# Fitting a Helical Minibinder to the Loops of a NUDIX Hydrolase

A phenylalanine, perched on a loop just after two prolines, marked the middle of the site examined here. It belonged to a bacterial NUDIX hydrolase, and around it lay a mixture of nonpolar side chains, charged groups and exposed backbone. The binder was a helical protein of 64 residues.

Target sequence: MFTYKYPRPALTVDCAIFCKIKSIYHILLIQRANPPFQKLWAFPGGFVDIDEDIDAAAYRELKEETGFEGLALCQFKTYGKPDRDPRGRTVSVVYYAILESENLPIVKGEDDALKADWIPLNHLPELAFDHQKILSDLLDYLQF

Starting binder sequence: SDEEFIKAFGRAVGKFYAWWTEEASKARKAGDEEYMALLRQIFMEGMEFFSELYELFEKWRASQ

The two are predicted to dock like this:
């Protein structure tokens, strides 16, 4: 437990990884294993550790939750509405990457995820938290 | 169908979240700490309820 003179938001990262296969974009999502939003889908992500660089946390969480690594992440935007995470005051730095491949890269749900899967953008499930809004912003930005 | 249930379930959770964030915003702007505490409890119980609904659906599906 940490005690602070002033209240502080927690910092998280989220990764929106796209892969294009035969003209169809897919996004890498994980299915949440636990409440809140159990069984809903979300970006791979999680809390930044106190001694950890933010960029390093993005790579670490992506690998921990999906097994996916070996790519270059771009920082997109920071999301920090006070009530976006009902568990507590949380700010997320969102990263993305765009890949193109003949076959979808192999991923495996681990840690806090029931599943990890590539979901075609024309068949998206309901997303946890504000992740639908984040995805919409990112799709507009990328002109997808 | 299974797909129809999953879509309806996700929409219900999404609507609950949207309602919750709007109420939390009102509580914060008003400085209403008691209402905020209630809202946090409602959120936890609501998410538990949704988890139980999904488990019931999975049990029903497995029995088919």
């Amino acid at each position: 437990m940490f005690t602070y003179k002033y209240p502080r938001p927690a910092l998280t990262v989220d990764c929106a990884i796209f892969c294009k296969i035969k003209s169809i974009y897919h996004i890498l999502l994980i299915q949440r294993a636990n409440p809140p939003f159990q069984k809903l889908w979300a970006f791979p992500g999680g809390f930044v550790d106190i001694d950890e660089d933010i960029d390093a946390a993005a790579y670490r969480e992506l690998k921990e939750e999906t097994g996916f690594e070996g790519l270059a992440l771009c920082q997109f935007k920071t999301y920090g509405k006070p009530d976006r995470d009902p568990r507590g005051r949380t700010v997320s730095v969102v990263y993305y990457a765009i890949l193109e491949s003949e076959n979808l890269p192999i991923v495996k749900g681990e840690d806090d995820a029931l599943k990890a899967d590539w979901i075609p953008l024309n068949h998206l499930p309901e997303l946890a938290f504000d992740h639908q809004k984040i995805l919409s912003d990112l799709l507009d930005y990328l002109q997808f | 169908s299974d797909e129809e249930f999953i879509k309806a379930f996700g929409r219900a959770v999404g609507k609950f979240y949207a309602w919750w964030t709007e109420e939390a915003s009102k509580a914060r702007k008003a400085g209403d700490e008691e209402y905020m505490a209630l809202l946090r409890q409602i959120f936890m119980e609501g998410m538990e309820f949704f988890s139980e609904l999904y488990e019931l659906f999975e049990k029903w599906r497995a029995s088919q």

All structures and all shifts in binding described here were computed, and none was checked by experiment.

In the starting model, that phenylalanine, target F37, was surrounded by V13 and Y17 from the binder's first helix and by F43 and M47 from its second. Salt bridges flanked this center, joining binder R28 to target D83 and binder E58 to target K39. Each design below was made from the best one so far, called the reference, and compared with it.

## The rim beside target L40

The first design carried F9->Y. The original phenylalanine, on the first helix, rested against target L40. The predicted effect on binding was an increase. Tyrosine preserved the L40 contact and added a hydrogen bond to the backbone of target Q38, while binder Y17 gained one to the backbone of target D130. The added hydroxyl probably supplied a polar anchor without sacrificing the ring's packing. This design became the reference.

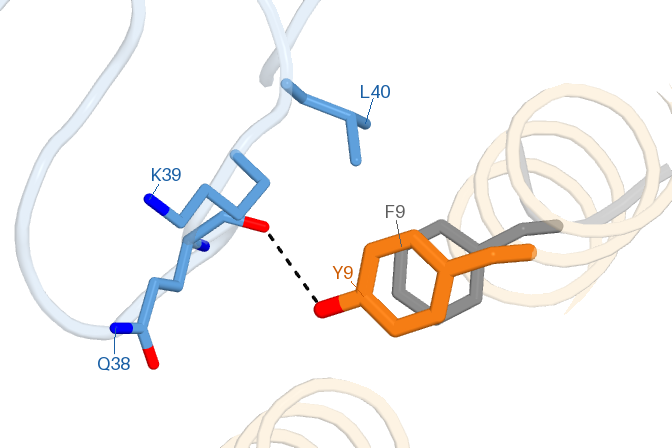
The F9->Y change beside target Q38, K39 and L40, with the old side chain in gray, the new one in orange and target residues in blue. The close-ups each come from a single predicted structure, whose polar contacts are dashed; the discussion ignores those that don't recur across predictions.

## The center around target F37 and its margins

M47->V altered a methionine on the second helix that lay across target P36 and F37. The prediction flagged it as probably looser than the reference. Valine touched target P35 and P36 but no longer reached F37, and binder F43 lost its contact with that ring as well. The shorter side chain apparently left the center underfilled.

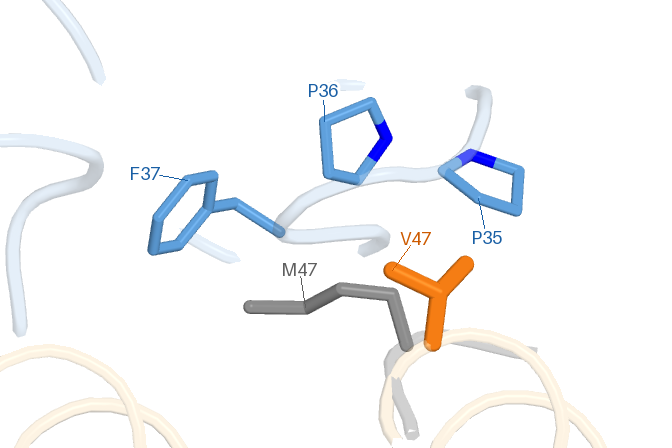
The M47->V change beside target P35, P36 and F37.

M47->I put isoleucine in place of the same methionine against target P36 and F37. In the model, the change seemed to hurt badly. Like valine, isoleucine met target P35 and P36, and neither it nor binder F43 touched target F37. Both replacements branch next to the backbone, which probably denied them the reach of methionine's flexible chain.

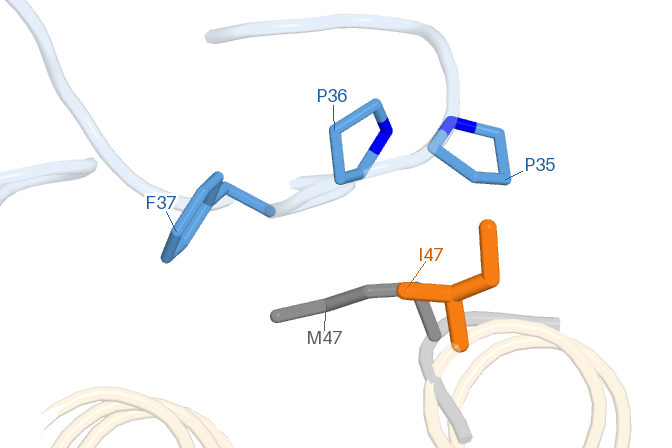
The M47->I change with target P35, P36 and F37.

R11->F replaced an arginine on the first helix that only grazed target E126. Set against the reference, the variant was predicted to bind about the same. Phenylalanine made equally little contact, suggesting that neither charge nor an aromatic ring mattered much at this margin. The reference kept R11.

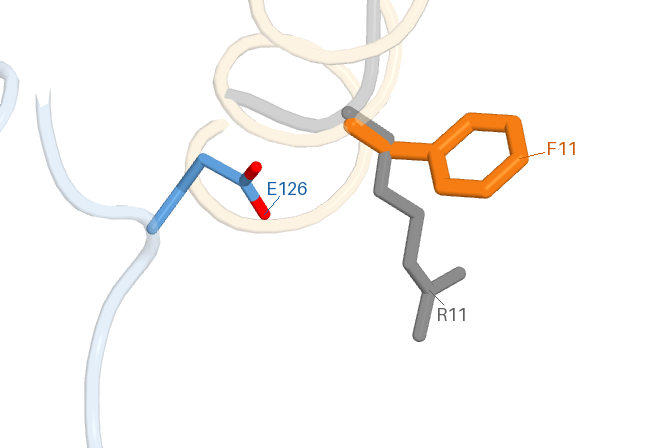
The R11->F change near target E126.

Y9->T + F43->D altered both helices. Binder Y9 had touched target L40 and bonded to the Q38 backbone, while binder F43 had nestled against target P36, F37 and P86. The computed effect on binding was a large decrease. The binder could not be placed reliably, so no new contacts could be assigned. Putting a carboxylate against nonpolar rings is generally costly, and threonine lacks tyrosine's reach, but the share due to each change remained unknown.

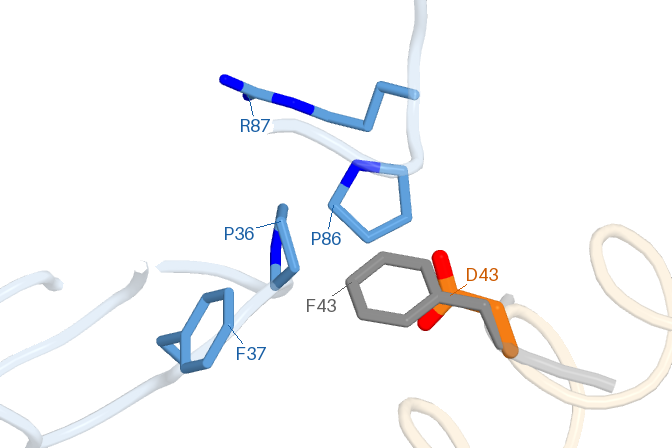
The F43->D change, overlaid on the earlier design's pose, with target P36, F37, P86 and R87.

The next design combined Y17->W + A24->V on the first helix. The tyrosine had contacted target F37, R84, P86 and F129, with hydrogen bonds to the backbones of R84 and D130; the alanine had touched target D83. The pair was predicted to be probably looser than the reference. Tryptophan retained target F37, P86 and F129 and bonded to the F129 backbone, but gave up R84 and D130. Valine still touched D83.

New contacts also appeared between binder W20 and target D83 and between binder M44 and target R87, along with a salt bridge from binder R40 to target D83. These evidently did not compensate. Losing tyrosine's backbone bonds was a plausible cause, although the bulkier valine could also have contributed.

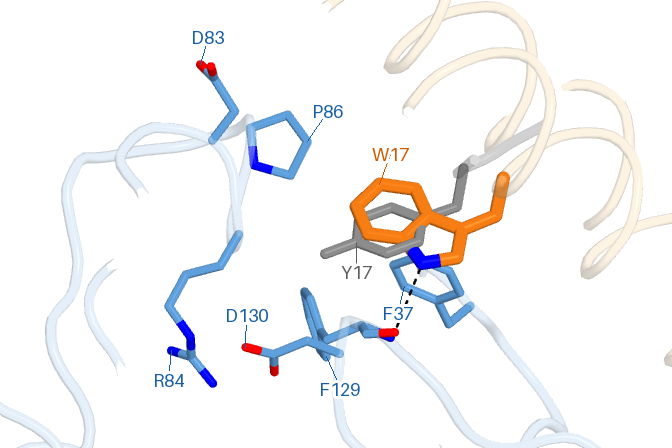
The Y17->W change among target F37, D83, R84, P86, F129 and D130.

M47->F introduced an aromatic ring where methionine had met target P36 and F37. The change appeared to do considerable harm to predicted binding. The ring kept both contacts, but binder F43 lost target F37 and picked up target R87. A rigid side chain may therefore have filled its own position at the expense of its neighbor's fit.

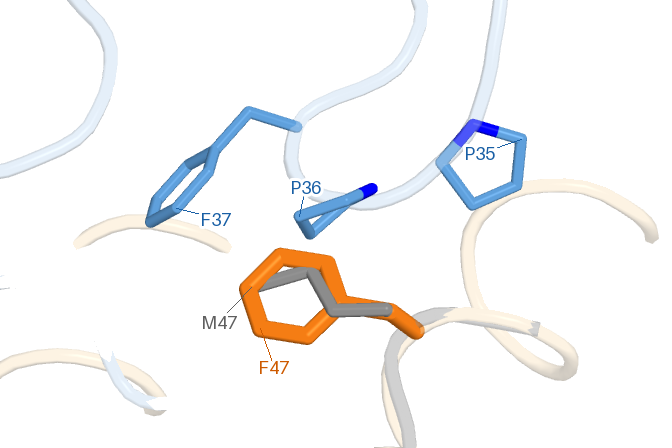
The M47->F change next to target P35, P36 and F37.

M44->E placed a negative charge on the second helix, at a methionine with no consistent target contact. Variant and reference were expected to bind about equally. Glutamate found no lasting partner either, so this position seemed to lie outside the working interface despite adjoining binder F43. The change was not carried forward.

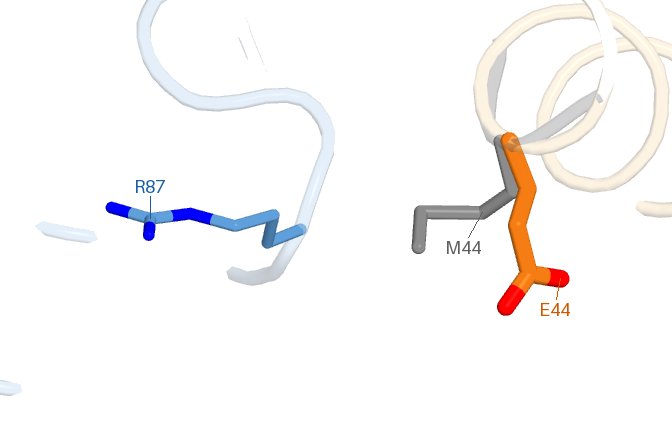
The M44->E change with target R87.

E55->N exchanged a glutamate on the second helix that merely brushed target Q38. The predicted difference in binding was essentially none. Asparagine also stayed at the fringe of Q38, and removing the charge presumably disturbed little in this design. The reference retained E55.

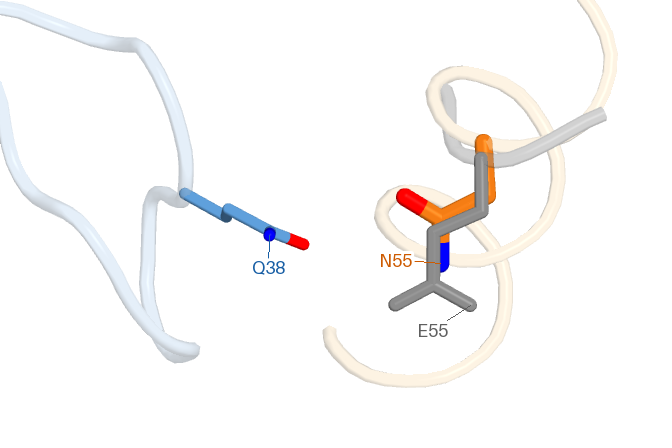
The E55->N change near target Q38.

V13->A + Y17->W changed neighboring turns of the first helix. The valine had sat against target F37 and L40, and the tyrosine had spanned target F37, P86 and F129 while bonding to the R84 and D130 backbones. The calculation flagged the pair as probably far looser than the reference. No dependable arrangement of the complex emerged. Since the earlier W17 design had still docked, shrinking V13 may have removed important support for target F37, though that change was never examined alone.

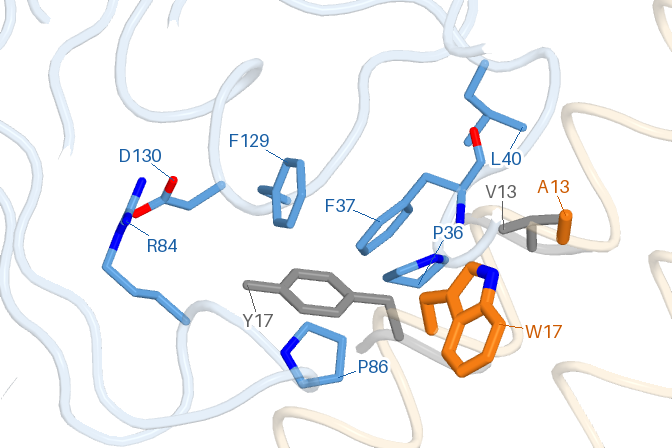
The V13->A + Y17->W changes with target P36, F37, L40, R84, P86, F129 and D130.

R11->K + M47->W replaced the arginine at the edge of target E126 and the methionine on target P36 and F37. Together, the changes seemed to hurt modelled binding severely. Lysine remained marginal, whereas tryptophan spread over target P35, P36, F37 and Q38, and binder Y9 lost its bond to the target Q38 backbone. Given the earlier tolerance at position 11, crowding by tryptophan was the likelier cause, although the pairing left this unproven.

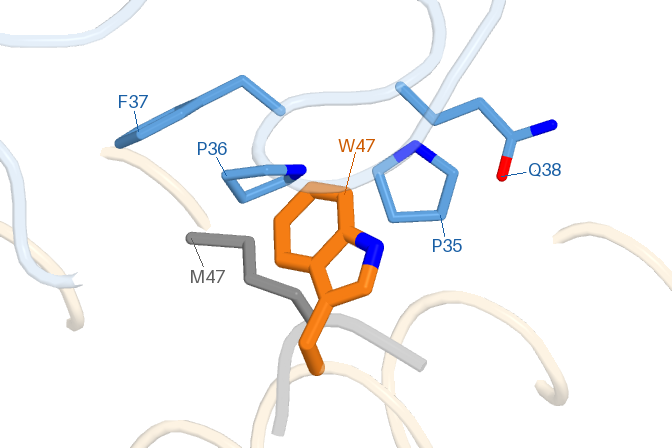
The M47->W change against target P35, P36, F37 and Q38.

## The loop carrying target D83 and P86

W20->L + T21->N changed adjacent residues of the first helix. The tryptophan had leaned on target P86, while the threonine scarcely reached target D83. Compared with the reference, this variant was predicted to bind far more weakly. Its position on the target was too uncertain for contacts to be read. Aromatic faces pack well against proline, so losing the broad indole ring was a reasonable explanation, but asparagine is also a poor helix former and could have played a part.

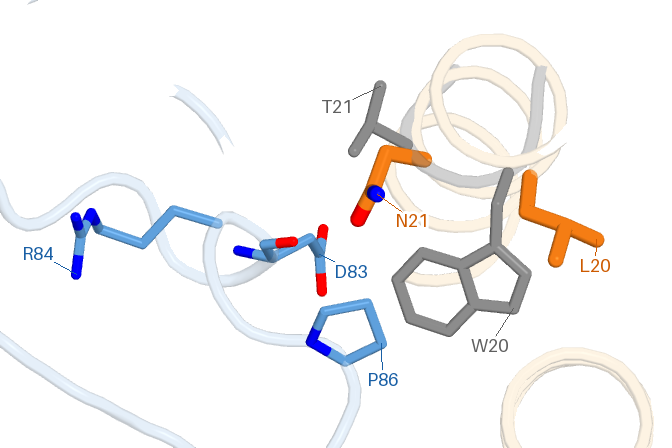
The W20->L + T21->N changes, overlaid on the earlier design's pose, with target D83, R84 and P86.

## The stretch from target P35 to Q38

S51->K lengthened a residue on the second helix that had touched target Q38 and formed a hydrogen bond with it. The computed result was a decrease in binding. Lysine lay against target P35 and Q38 without that bond. A long, charged side chain was probably awkward to accommodate so close to the loop.

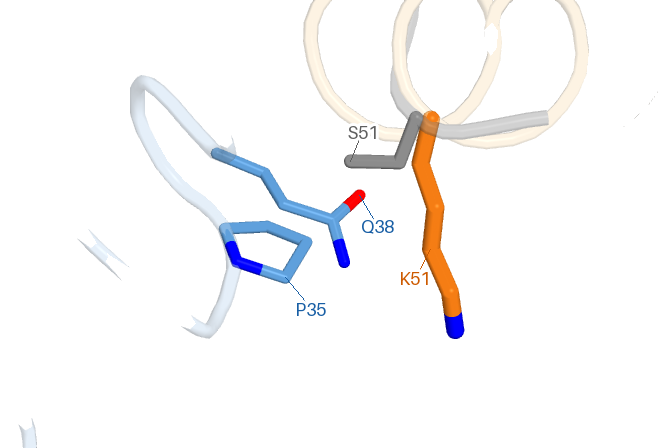
The S51->K change beside target P35 and Q38.

M47->L substituted a side chain of similar size for the methionine on target P36 and F37. It was flagged in the prediction as probably much looser than the reference. Leucine held only P36, and binder Y17 lost its bond to the target D130 backbone. Taken together, the replacements at position 47 suggested that nonpolar character was insufficient: the site seemed to need a slender chain that could reach target F37 without disturbing nearby contacts.

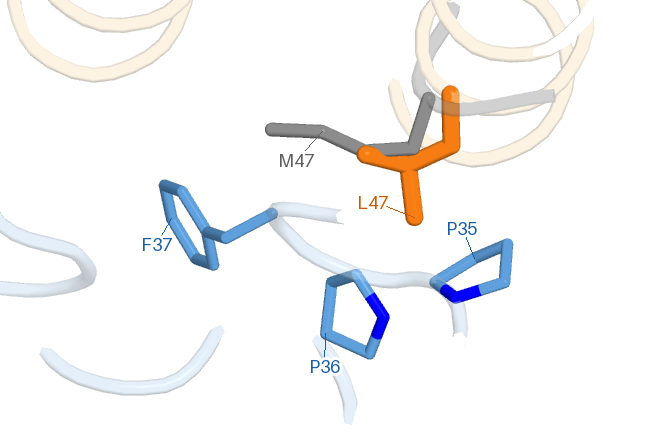
The M47->L change alongside target P35, P36 and F37.

S51->T added a methyl group to the serine that bonded to target Q38. In the model, this change seemed to hurt. Threonine preserved the hydrogen bond, but its packing shifted from target Q38 to P35. Because lysine had also met P35, extra bulk near that proline explained the two results better than the fate of the hydrogen bond did.

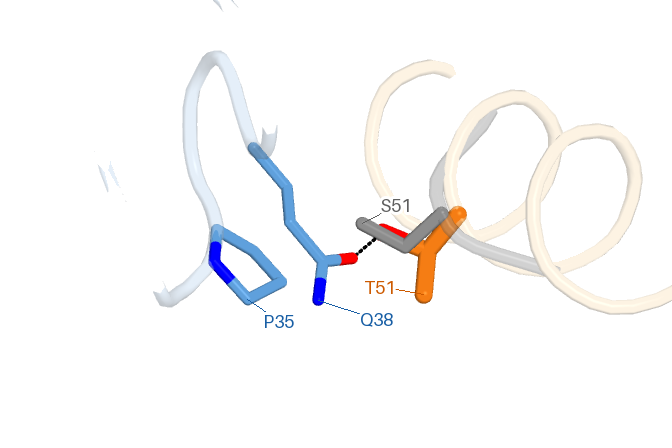
The S51->T change with target P35 and Q38.

## The backbone from target E126 to F129

G14->Q gave a side chain to a position on the first helix where glycine had hardly touched target E126. Against the reference, the variant was predicted to bind more tightly. Glutamine formed hydrogen bonds to the backbones of target L127 and F129, although binder Y17 lost its bond to target D130. An amide can both donate and accept hydrogen bonds, which probably suited this exposed loop, and replacing glycine may also have steadied the helix. The design, now carrying Y9 and Q14, became the reference.

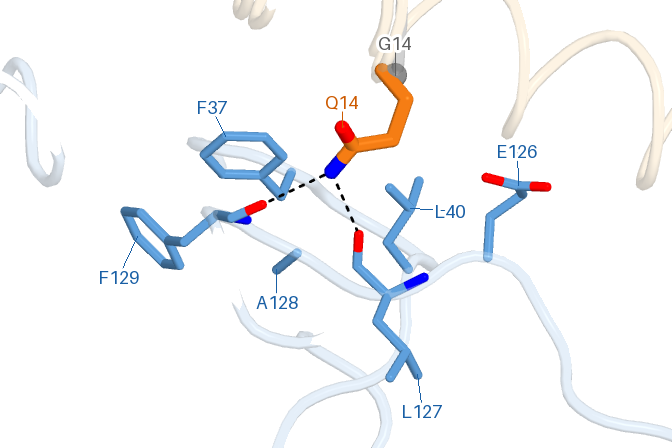
The G14->Q change among target F37, L40, E126, L127, A128 and F129.

## The polar flanks at target Q38 and D83

L38->E + S51->G altered two positions on the second helix. The leucine had no persistent target contact, while the serine touched and bonded to target Q38. The predicted effect on binding was an increase. Binder E38 remained without a steady partner, G51 only skimmed target Q38, and binder E55 now formed a hydrogen bond to that glutamine. Relief of crowding at position 51 would fit the lysine and threonine results, but an indirect contribution from the new glutamate could not be excluded. Both changes passed into the reference.

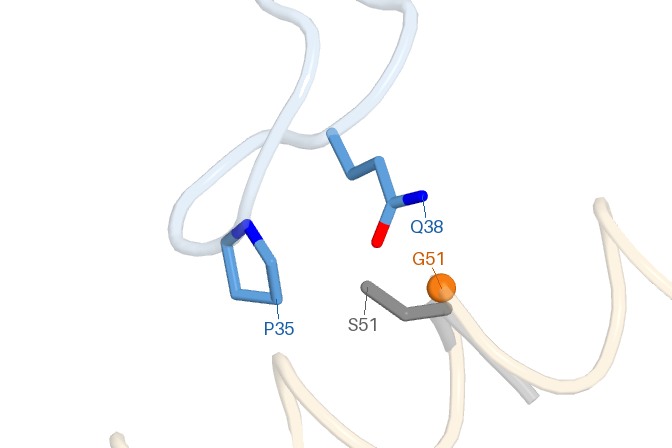
The S51->G change near target P35 and Q38.

R28->Y replaced the arginine on the first helix that rested on target P82 and formed a salt bridge with D83. The prediction marked it as probably looser than the reference. Tyrosine touched both residues and bonded to the P82 backbone, while target D83 gained contact with binder W20 and lost it with binder A24. The new interactions apparently could not replace the charge pairing, and R28 was retained.

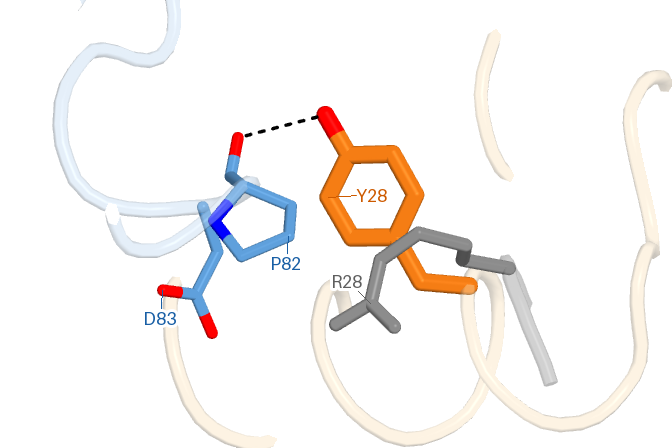
The R28->Y change beside target P82 and D83.

## The interface as a whole

The best design carried F9->Y + G14->Q + L38->E + S51->G and was predicted to bind far better than the starting design.

Final binder sequence: SDEEFIKAYGRAVQKFYAWWTEEASKARKAGDEEYMAELRQIFMEGMEFFGELYELFEKWRASQ

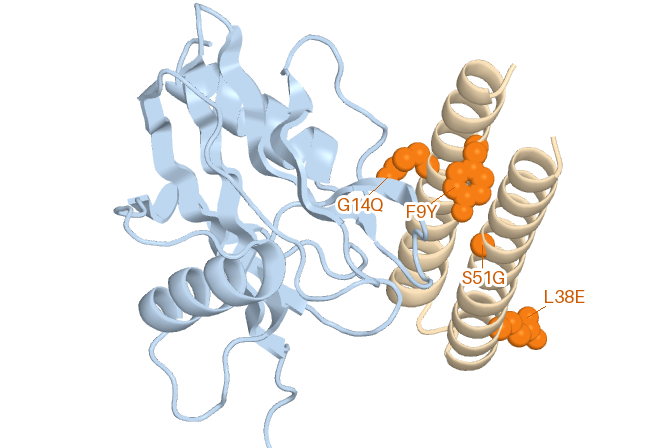
The final complex, with the target in pale blue, the binder in pale orange and side chains that differ from the start as orange spheres.

The predictions favored a closely fitted nonpolar center around target P36, F37 and P86. On the binder, this meant a compact valine at 13, tyrosine at 17, aromatic rings at 20 and 43, and flexible methionine at 47. The evidence was most direct for M47, since the other positions were changed only in pairs.

Around that center, the models preferred polar groups able to reach the target's backbone: binder Y9 for target Q38, and binder Q14 for target L127 and F129. They also favored a positive side chain at binder position 28, opposite target D83, and very little bulk at 51, where glycine was accompanied by E38 and by a bond from binder E55 to target Q38. Binder Y54 and E58 contacted target K39 but were never varied, while binder positions 11 and 44 each tolerated a very different side chain.

The predictions disfavored branched or aromatic residues at binder position 47, larger residues at 51, loss of the salt bridge at 28, and combinations that shrank the central side chains or placed a charge among them.